Shaping a minibinder against a bacterial acylphosphatase

The target, a bacterial acylphosphatase, had this sequence: MKQVYLLVSGFVQGVGYRAFVRREAEKLGLTGWVRNLSDNRVEVVVQSSDKKTLEKFVKICEKGPFLAEVRDTAIEWQEPSETFSEFEQKPSV

The starting design was a minibinder of 85 residues: MYELDYEGYRRFMRSRLYRRMSPRSRELVYRMYRIARRRGGGRFTERDKEELRELLRYLYERYGDRIDLEADRNRLYLDVEDDDQ

Predicted complex (target, then binder):
């Protein structure tokens, strides 16, 4: 099981980014979560046993939905401390 | 969620969020609706994208996570937190 943490910067809040991420994760069978941060970034955590699928998902997030302007994506590969059963859109913090 | 076609815009006008919006904010949502209606079956252009981003930047600054605008090639969807769905 592999986990990726993403911090997405740009014009990425209010543009359907979280819903886009959830839909794309679900299409790829990925679990994890997405949320808005108070500093205008979007935070994504995603898990899969297939590293190639995670790499594909990262590139999808770098592109974003039509209205988004993704300026930067900080990516960190992690060891999961828990296993997620679905992909969730969490409350903003 | 409200698709910003005629019926969806009218439903949004009856929402709690719309009733609390300033006249300025309501005007900007109307302009979003007009952009979507103007497209009909056509795809949004880069000019439409720029205009929608400007309108949304203003609205998001005021309403934050209570408002989220998603564009599909020729349709706009306004997602509003105050819905119980």

The site centered on two target loops, one running from Gln13 through Gly14 and Val15 to Gly16, the other holding Phe66, Leu67 and Ala68. Around them lay the target's Phe11, Arg18, Ala19, Arg23, Asn36, Glu69 and Ser92. The binder met this surface mainly with its fourth helix, which carried positions 49 to 60, and its first strand, which included positions 67 to 71.

All structures and binding effects described here came from computation, and none from measurement. Each variant was built from the best design so far, the incumbent, and compared with it. Substitutions always refer to the binder.

The first variant, Lys49Phe with Asp65Thr, was predicted to be deleterious. Lys49 had hydrogen-bonded to the backbone of target Phe66, whereas phenylalanine offered only nonpolar contact with Phe66 and Leu67. Asp65 had formed a salt bridge with target Arg18 and hydrogen bonds with Asn36 and Ser92, all of which threonine merely grazed. The binder's Phe44 also lost contact with target Phe66. Some new contacts appeared nearby, but apparently did not make up for these losses.

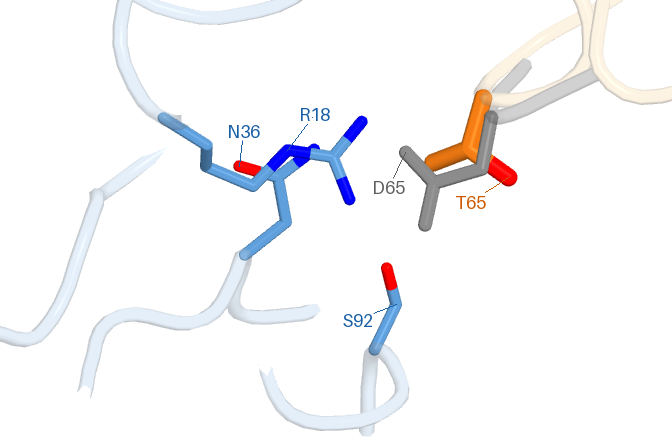
Asp65Thr is shown near target Arg18, Asn36 and Ser92, with the old side chain gray, the new one orange and target residues blue. Only one of the repeated predictions is pictured each time, with dashes for its possible hydrogen bonds; only those that persist from model to model count as bonds in the text.

With Lys49Glu and Ala71Ile, predicted affinity decreased sharply. The variant could not be placed reliably on the target, so there were no new contacts to read. Glutamate could not donate lysine's hydrogen bond to the Phe66 backbone, and isoleucine added bulk where alanine had rested against target Leu67. Either might have been responsible.

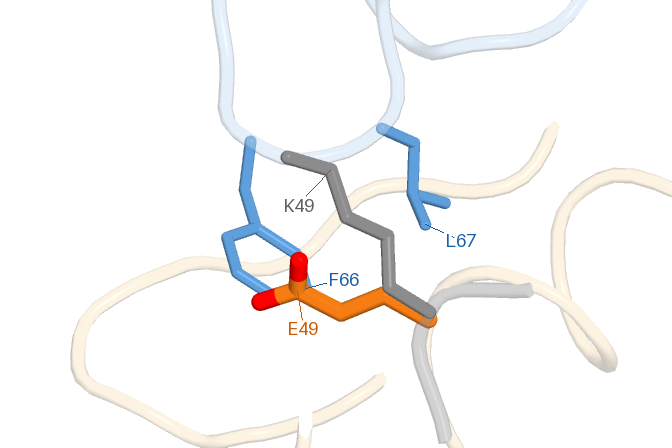
Lys49Glu is shown near target Phe66 and Leu67, with the variant laid onto the earlier design's pose.

Arg57His, Asp65Glu and Leu69Asn together were computed to be strongly unfavorable, and the binding geometry was again uncertain. In the incumbent, Arg57 lay against target Phe11, and Asp65 reached Arg18, Asn36 and Ser92. Binder Leu69 touched target Leu67 while its backbone paired with Gly14 and Gly16. A polar asparagine might have suited that nonpolar neighbor poorly, but the effects could not be separated.

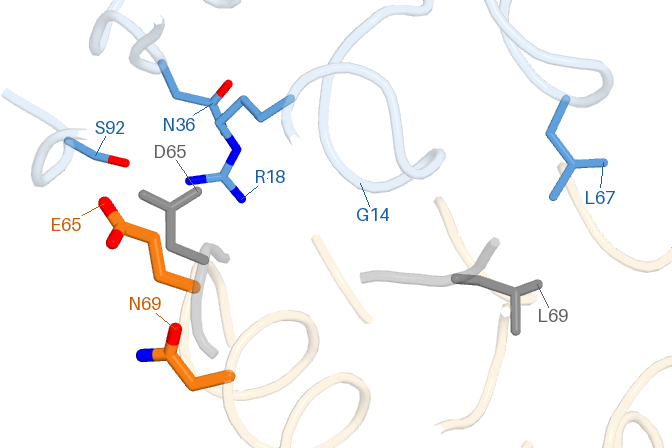
Asp65Glu and Leu69Asn are laid onto the earlier design's pose, among target Gly14, Arg18, Asn36, Leu67 and Ser92.

Lys49Asp, on its own, was expected to reduce affinity greatly. No dependable complex emerged, and this time a single position accounted for it. A long, positive hydrogen-bond donor had become a short, negative acceptor, probably a poor partner for the backbone carbonyl of target Phe66 and for the acidic Glu69 nearby.

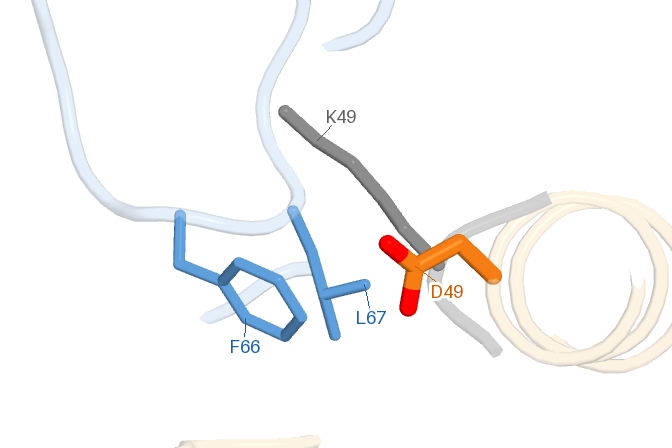
Lys49Asp is shown beside target Phe66 and Leu67.

Next came Arg53Phe, Arg57Met and Tyr60Thr, a combination predicted to be highly deleterious. Its position on the target was unresolved. Arg53 had hydrogen-bonded to the backbone of target Leu67 and Ala68 and paired with Glu69, none of which a phenylalanine side chain could do. The contact of Arg57 with target Phe11, and those of Tyr60 with Gln13 and Gly14, were put at risk too.

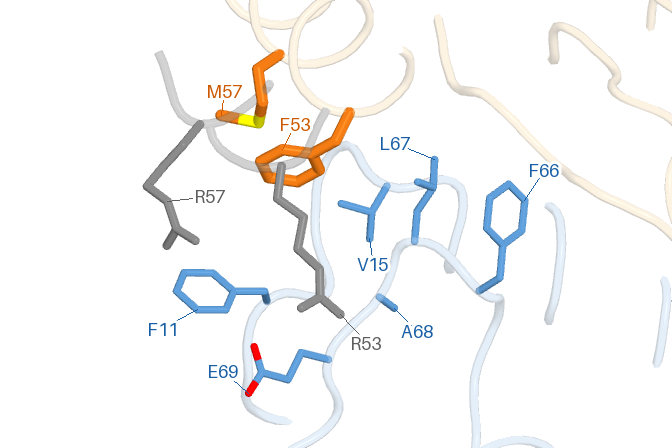
Arg53Phe and Arg57Met are shown with target Phe11, Val15 and the stretch from Phe66 to Glu69.

Lys49Arg with Arg53Gln was predicted to be beneficial, and this variant became the incumbent. Arg49 kept lysine's contacts with target Phe66 and added a hydrogen bond to the Ala68 backbone. Gln53 still lay against Phe11 and bonded to the Leu67 backbone, but gave up Ala68 and the salt bridge with Glu69. In effect, Ala68 passed from one helical turn to its neighbor. Arginine's broad guanidinium group may have spanned this backbone better than lysine could, although the gain belonged to the pair.

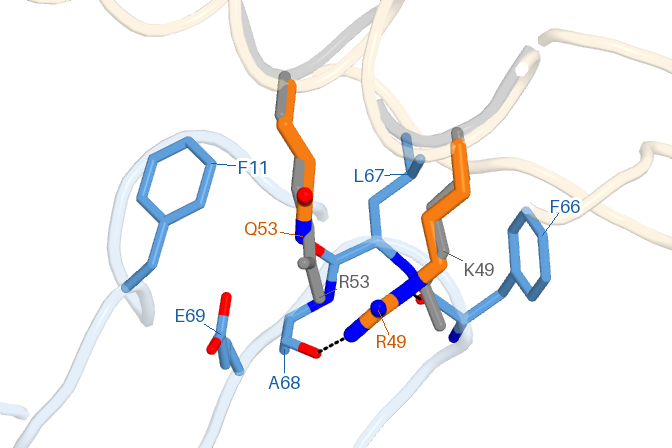
Lys49Arg and Arg53Gln are shown with target Phe11, Phe66, Leu67, Ala68 and Glu69.

Predicted affinity fell steeply with Arg57Leu, Tyr60Phe and Ile67Leu. Leu57 still met target Phe11, and binder position 67 remained at the fringe of Gly14. The clearest change was at position 60, where the ring stayed against target Gln13 and Gly14 but the hydrogen bonds that tyrosine made in this incumbent, to Gln13 and Asn36, disappeared. That pointed to the hydroxyl group, without isolating it.

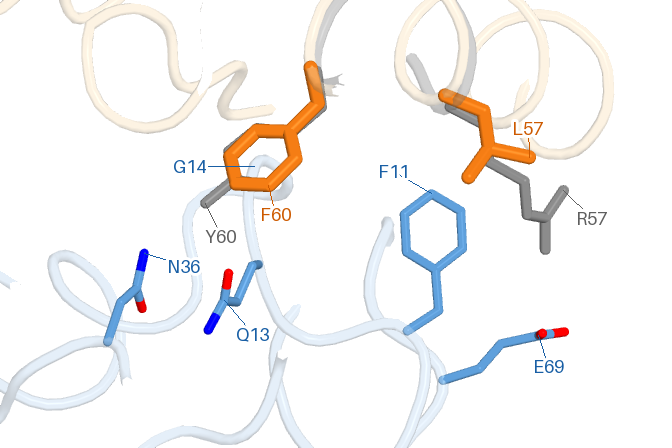
Tyr60Phe and Arg57Leu are shown near target Phe11, Gln13, Gly14, Asn36 and Glu69.

The single substitution Leu56Ile was expected to enhance affinity, and it was carried forward. In the incumbent, Leu56 only brushed target Phe11, Gly14, Val15 and Leu67, whereas isoleucine settled against Phe11. The two side chains have the same size and much the same hydrophobicity, so the benefit probably came from shape, with isoleucine branching closer to the backbone.

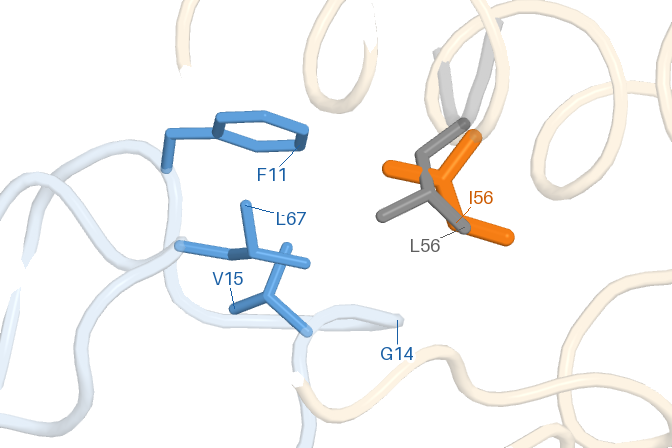
Leu56Ile is shown among target Phe11, Gly14, Val15 and Leu67.

Glu70Arg was predicted to be neutral and was not kept. Glutamate had formed a salt bridge with target Arg23. Arginine put a positive charge near that same residue, but gained contact with Gly16. That a full charge reversal mattered so little suggested that the salt bridge was worth little, or that the new contact offset its loss.

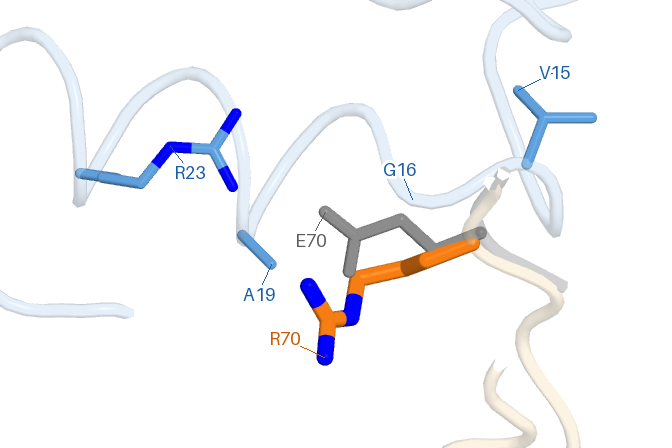
Glu70Arg is shown near target Val15, Gly16, Ala19 and Arg23.

The pair Arg49Gln and Leu52Gln was computed to be very unfavorable, with no trustworthy placement of the binder. Glutamine at 49 lacked the charge and reach of the arginine that had bonded to target Phe66 and Ala68. At 52, a polar amide replaced a leucine that had rested on target Leu67. Both changes plausibly weakened the hold on the same loop.

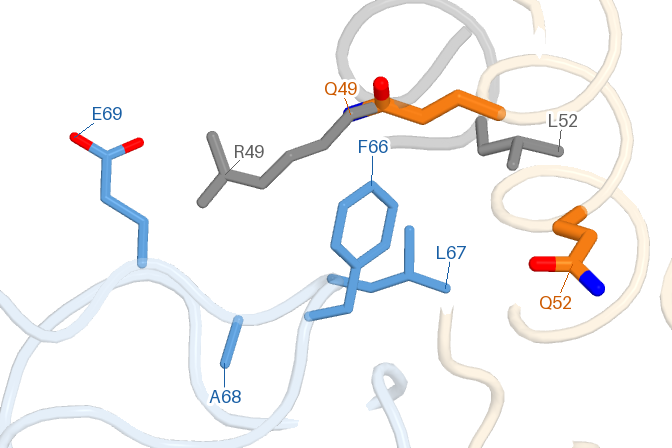
Arg49Gln and Leu52Gln are shown beside target Phe66, Leu67, Ala68 and Glu69.

For Leu69Phe, Glu70Gln and Arg73Met, predicted affinity increased, and all three passed into the new incumbent. The backbone at binder position 69, which in the previous incumbent bonded only to target Gly14, now reached Gly16 as well, though the side chain left Leu67. Gln70 exchanged the Arg23 salt bridge for contact with Gly16. Position 73 had no consistent partner before or after.

Elsewhere, binder Ile56 gained contact with target Val15 and Leu67, while binder Asp68 lost its salt bridge to Arg18 and Ala71 lost contact with Phe66. Better backbone pairing and nonpolar fit may have outweighed the lost charge pairs, but no single substitution could be credited.

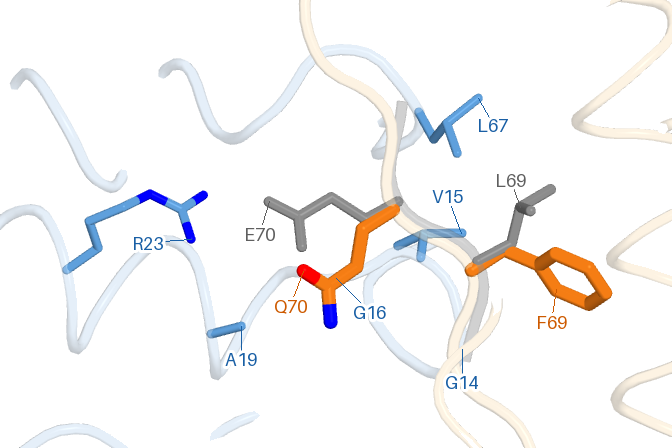
Leu69Phe and Glu70Gln are shown with target Gly14, Val15, Gly16, Ala19, Arg23 and Leu67.

Thr45Ile left predicted affinity essentially unchanged, and the incumbent stood. Both side chains at this loop position only skimmed target Phe66, so the added hydrophobic surface seemed to have little to bury itself against.

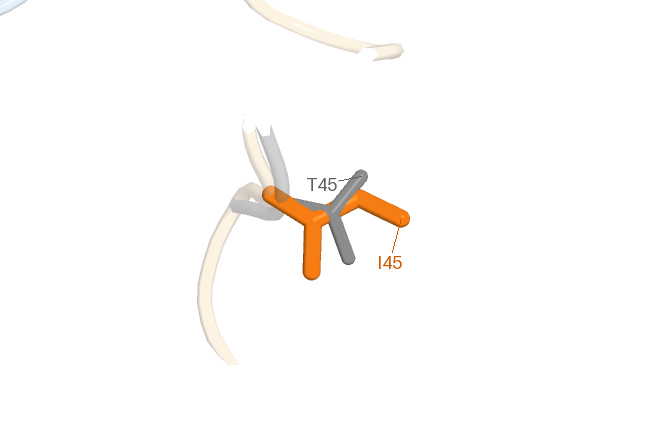
Thr45Ile is shown with no target residue close enough to be drawn.

Tyr60Arg was predicted to be deleterious. Like tyrosine, arginine hydrogen-bonded to target Gln13 and lay against Gln13 and Gly14, so the local contacts did not explain the result. One turn away, however, binder Ile56 lost contact with target Leu67. A flexible chain may have seated the helix less well than a rigid ring.

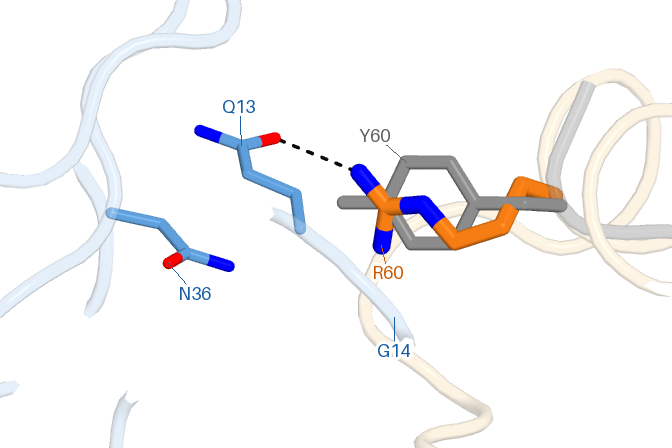
Tyr60Arg is shown beside target Gln13, Gly14 and Asn36.

Phe44Ala with Leu76Val was expected to reduce affinity. Alanine could not maintain the contact between the aromatic rings of binder Phe44 and target Phe66, and valine gave up the marginal contact of Leu76 with target Leu67. Ile56 again came away from Leu67. Trimming both side chains probably left this hydrophobic loop less well covered.

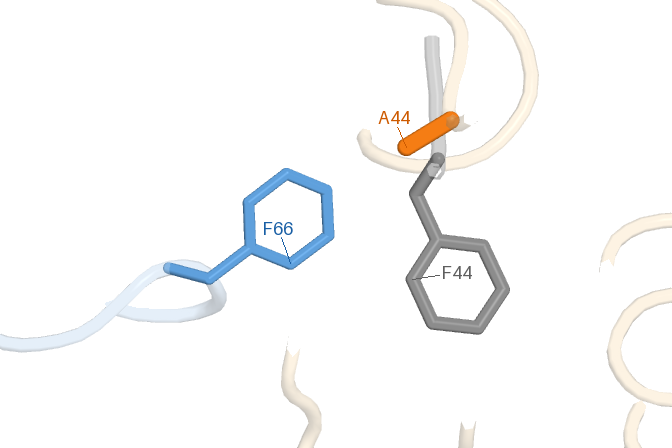
Phe44Ala is shown next to target Phe66.

A large decrease in predicted affinity followed Ile56Val and Tyr60Leu. Valine, one carbon smaller, kept target Phe11 but lost Val15 and Leu67. Leu60 touched Phe11 and Gly14 but no longer engaged Gln13. Farther off, binder Leu52 lost target Leu67, and Asp65 lost its bonds to Asn36 and Ser92. The Asp68 salt bridge to Arg18 returned and Met73 reached target Phe66, but these seemed poor compensation for a loosened helix.

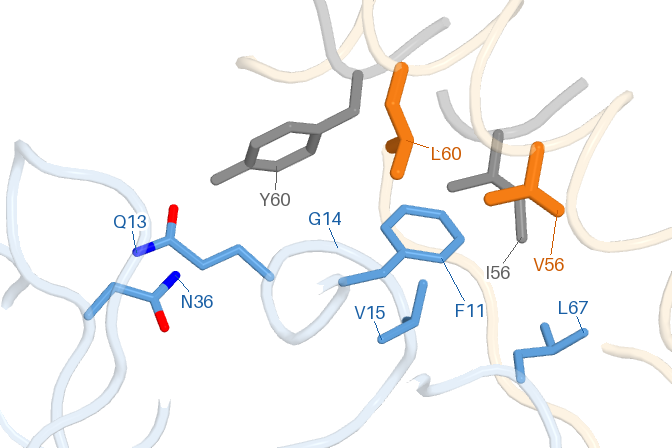
Ile56Val and Tyr60Leu are shown among target Phe11, Gln13, Gly14, Val15, Asn36 and Leu67.

Arg49Phe with Gln70Leu was computed to be strongly unfavorable, and no convincing bound arrangement was found. By now Arg49 formed a salt bridge with target Glu69 in addition to its bonds to the Phe66 and Ala68 backbone, and phenylalanine could supply none of these. That was the likelier cause, although replacing Gln70 beside target Gly16 might have contributed.

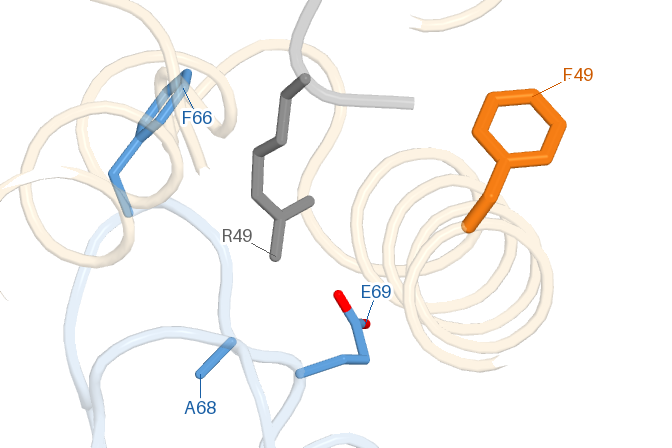
Arg49Phe is shown near target Phe66, Ala68 and Glu69, with the variant laid onto the earlier design's pose.

Ile67Val and Asp68Glu were together predicted to be deleterious. Binder position 67 stayed marginal to target Gly14. Glutamate kept aspartate's hydrogen bonds to the Val15 and Gly16 backbone, added one to Gly14, lay against Gly16 and formed a salt bridge with Arg18. These richer contacts did not account for the outcome. The longer side chain may have carried a cost in strain or flexibility, or valine may have supported the binder's fold less well.

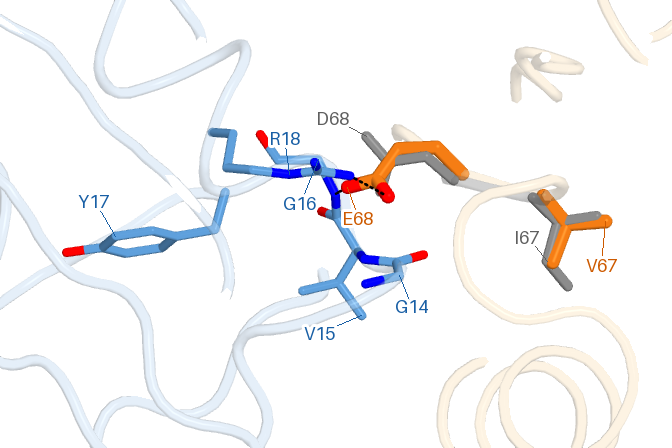
Asp68Glu and Ile67Val are shown beside the target stretch from Gly14 to Arg18.

Combining Tyr60Arg with Phe69Leu was expected to lower affinity. Arg60 again reproduced tyrosine's contacts. Leu69 kept the backbone pairing with target Gly14 and Gly16 and regained Leu67, and the Asp68 salt bridge to Arg18 reappeared. However, binder Ile56 lost its hold on target Phe11, Val15 and Leu67. Since Tyr60Arg alone had already been unfavorable, the part played by Phe69Leu remained unclear.

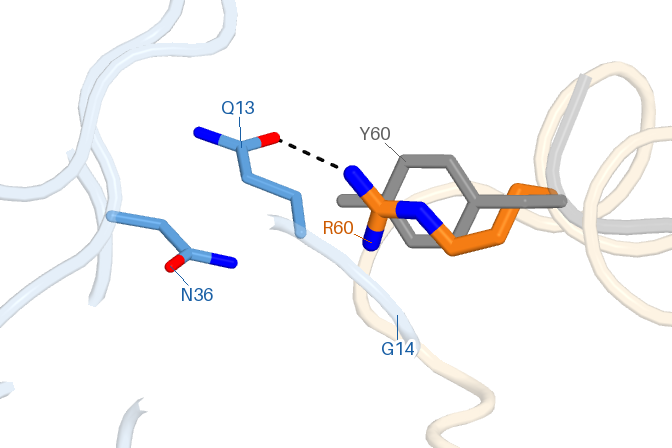
Tyr60Arg is shown in this variant with target Gln13, Gly14 and Asn36.

With Arg49His, predicted affinity decreased. Histidine preserved the contact and backbone hydrogen bond with target Phe66, but lost the bond to Ala68 and the salt bridge with Glu69. Being shorter and mostly uncharged, it apparently could do only part of arginine's job.

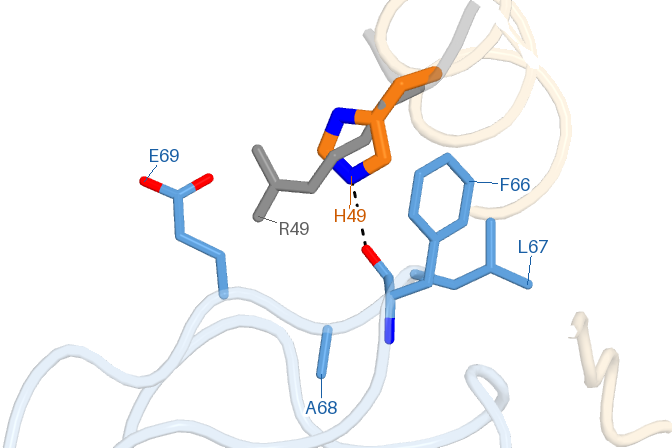
Arg49His is shown beside target Phe66, Leu67, Ala68 and Glu69.

The best design overall therefore carried Lys49Arg, Arg53Gln, Leu56Ile, Leu69Phe, Glu70Gln and Arg73Met. Its interface was modelled with confidence, and it was predicted to bind far better than the starting design.

Its sequence was: MYELDYEGYRRFMRSRLYRRMSPRSRELVYRMYRIARRRGGGRFTERDREELQELIRYLYERYGDRIDFQADMNRLYLDVEDDDQ

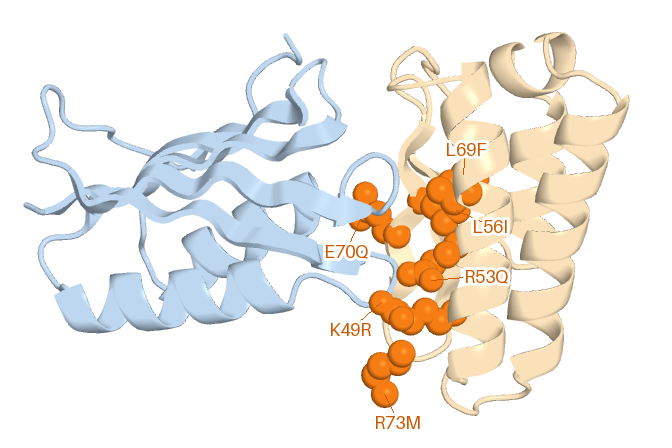
The whole final complex is shown with the target pale blue, the binder pale orange and the side chains that differ from the start as orange spheres.

Taken together, the predictions favored a binder that satisfied the exposed backbone of both target loops and covered the hydrophobic patch between them. Binder position 49 called for a long, positive donor, with arginine reaching target Phe66, Ala68 and Glu69, and glutamine at 53 complemented it by bonding to the Leu67 backbone. Isoleucine at 56 fitted against target Phe11, Val15 and Leu67. Binder Phe44, Leu52 and Ala71 completed the cover of Phe66 and Leu67, and Arg57 lay against Phe11. At 60 the preference was for tyrosine, which combined a ring with a hydrogen bond to target Gln13.

Along the binder's strand and the loop before it, the favored design kept short aspartates at 65 and 68, the former for target Asn36 and Ser92 and the latter for the Val15 and Gly16 backbone. Phe69 paired its backbone with target Gly14 and Gly16, and Gln70 rested beside Gly16. These preferences were less certain, because they came from combined substitutions.

The predictions argued against acidic or uncharged residues at 49, against replacing Tyr60, and against variants that shrank the hydrophobic side chains or made them polar. They also gave little reason to chase salt bridges with target Arg18 or Arg23, since the best design had neither, and every variant that regained the one to Arg18 was computed to bind less well.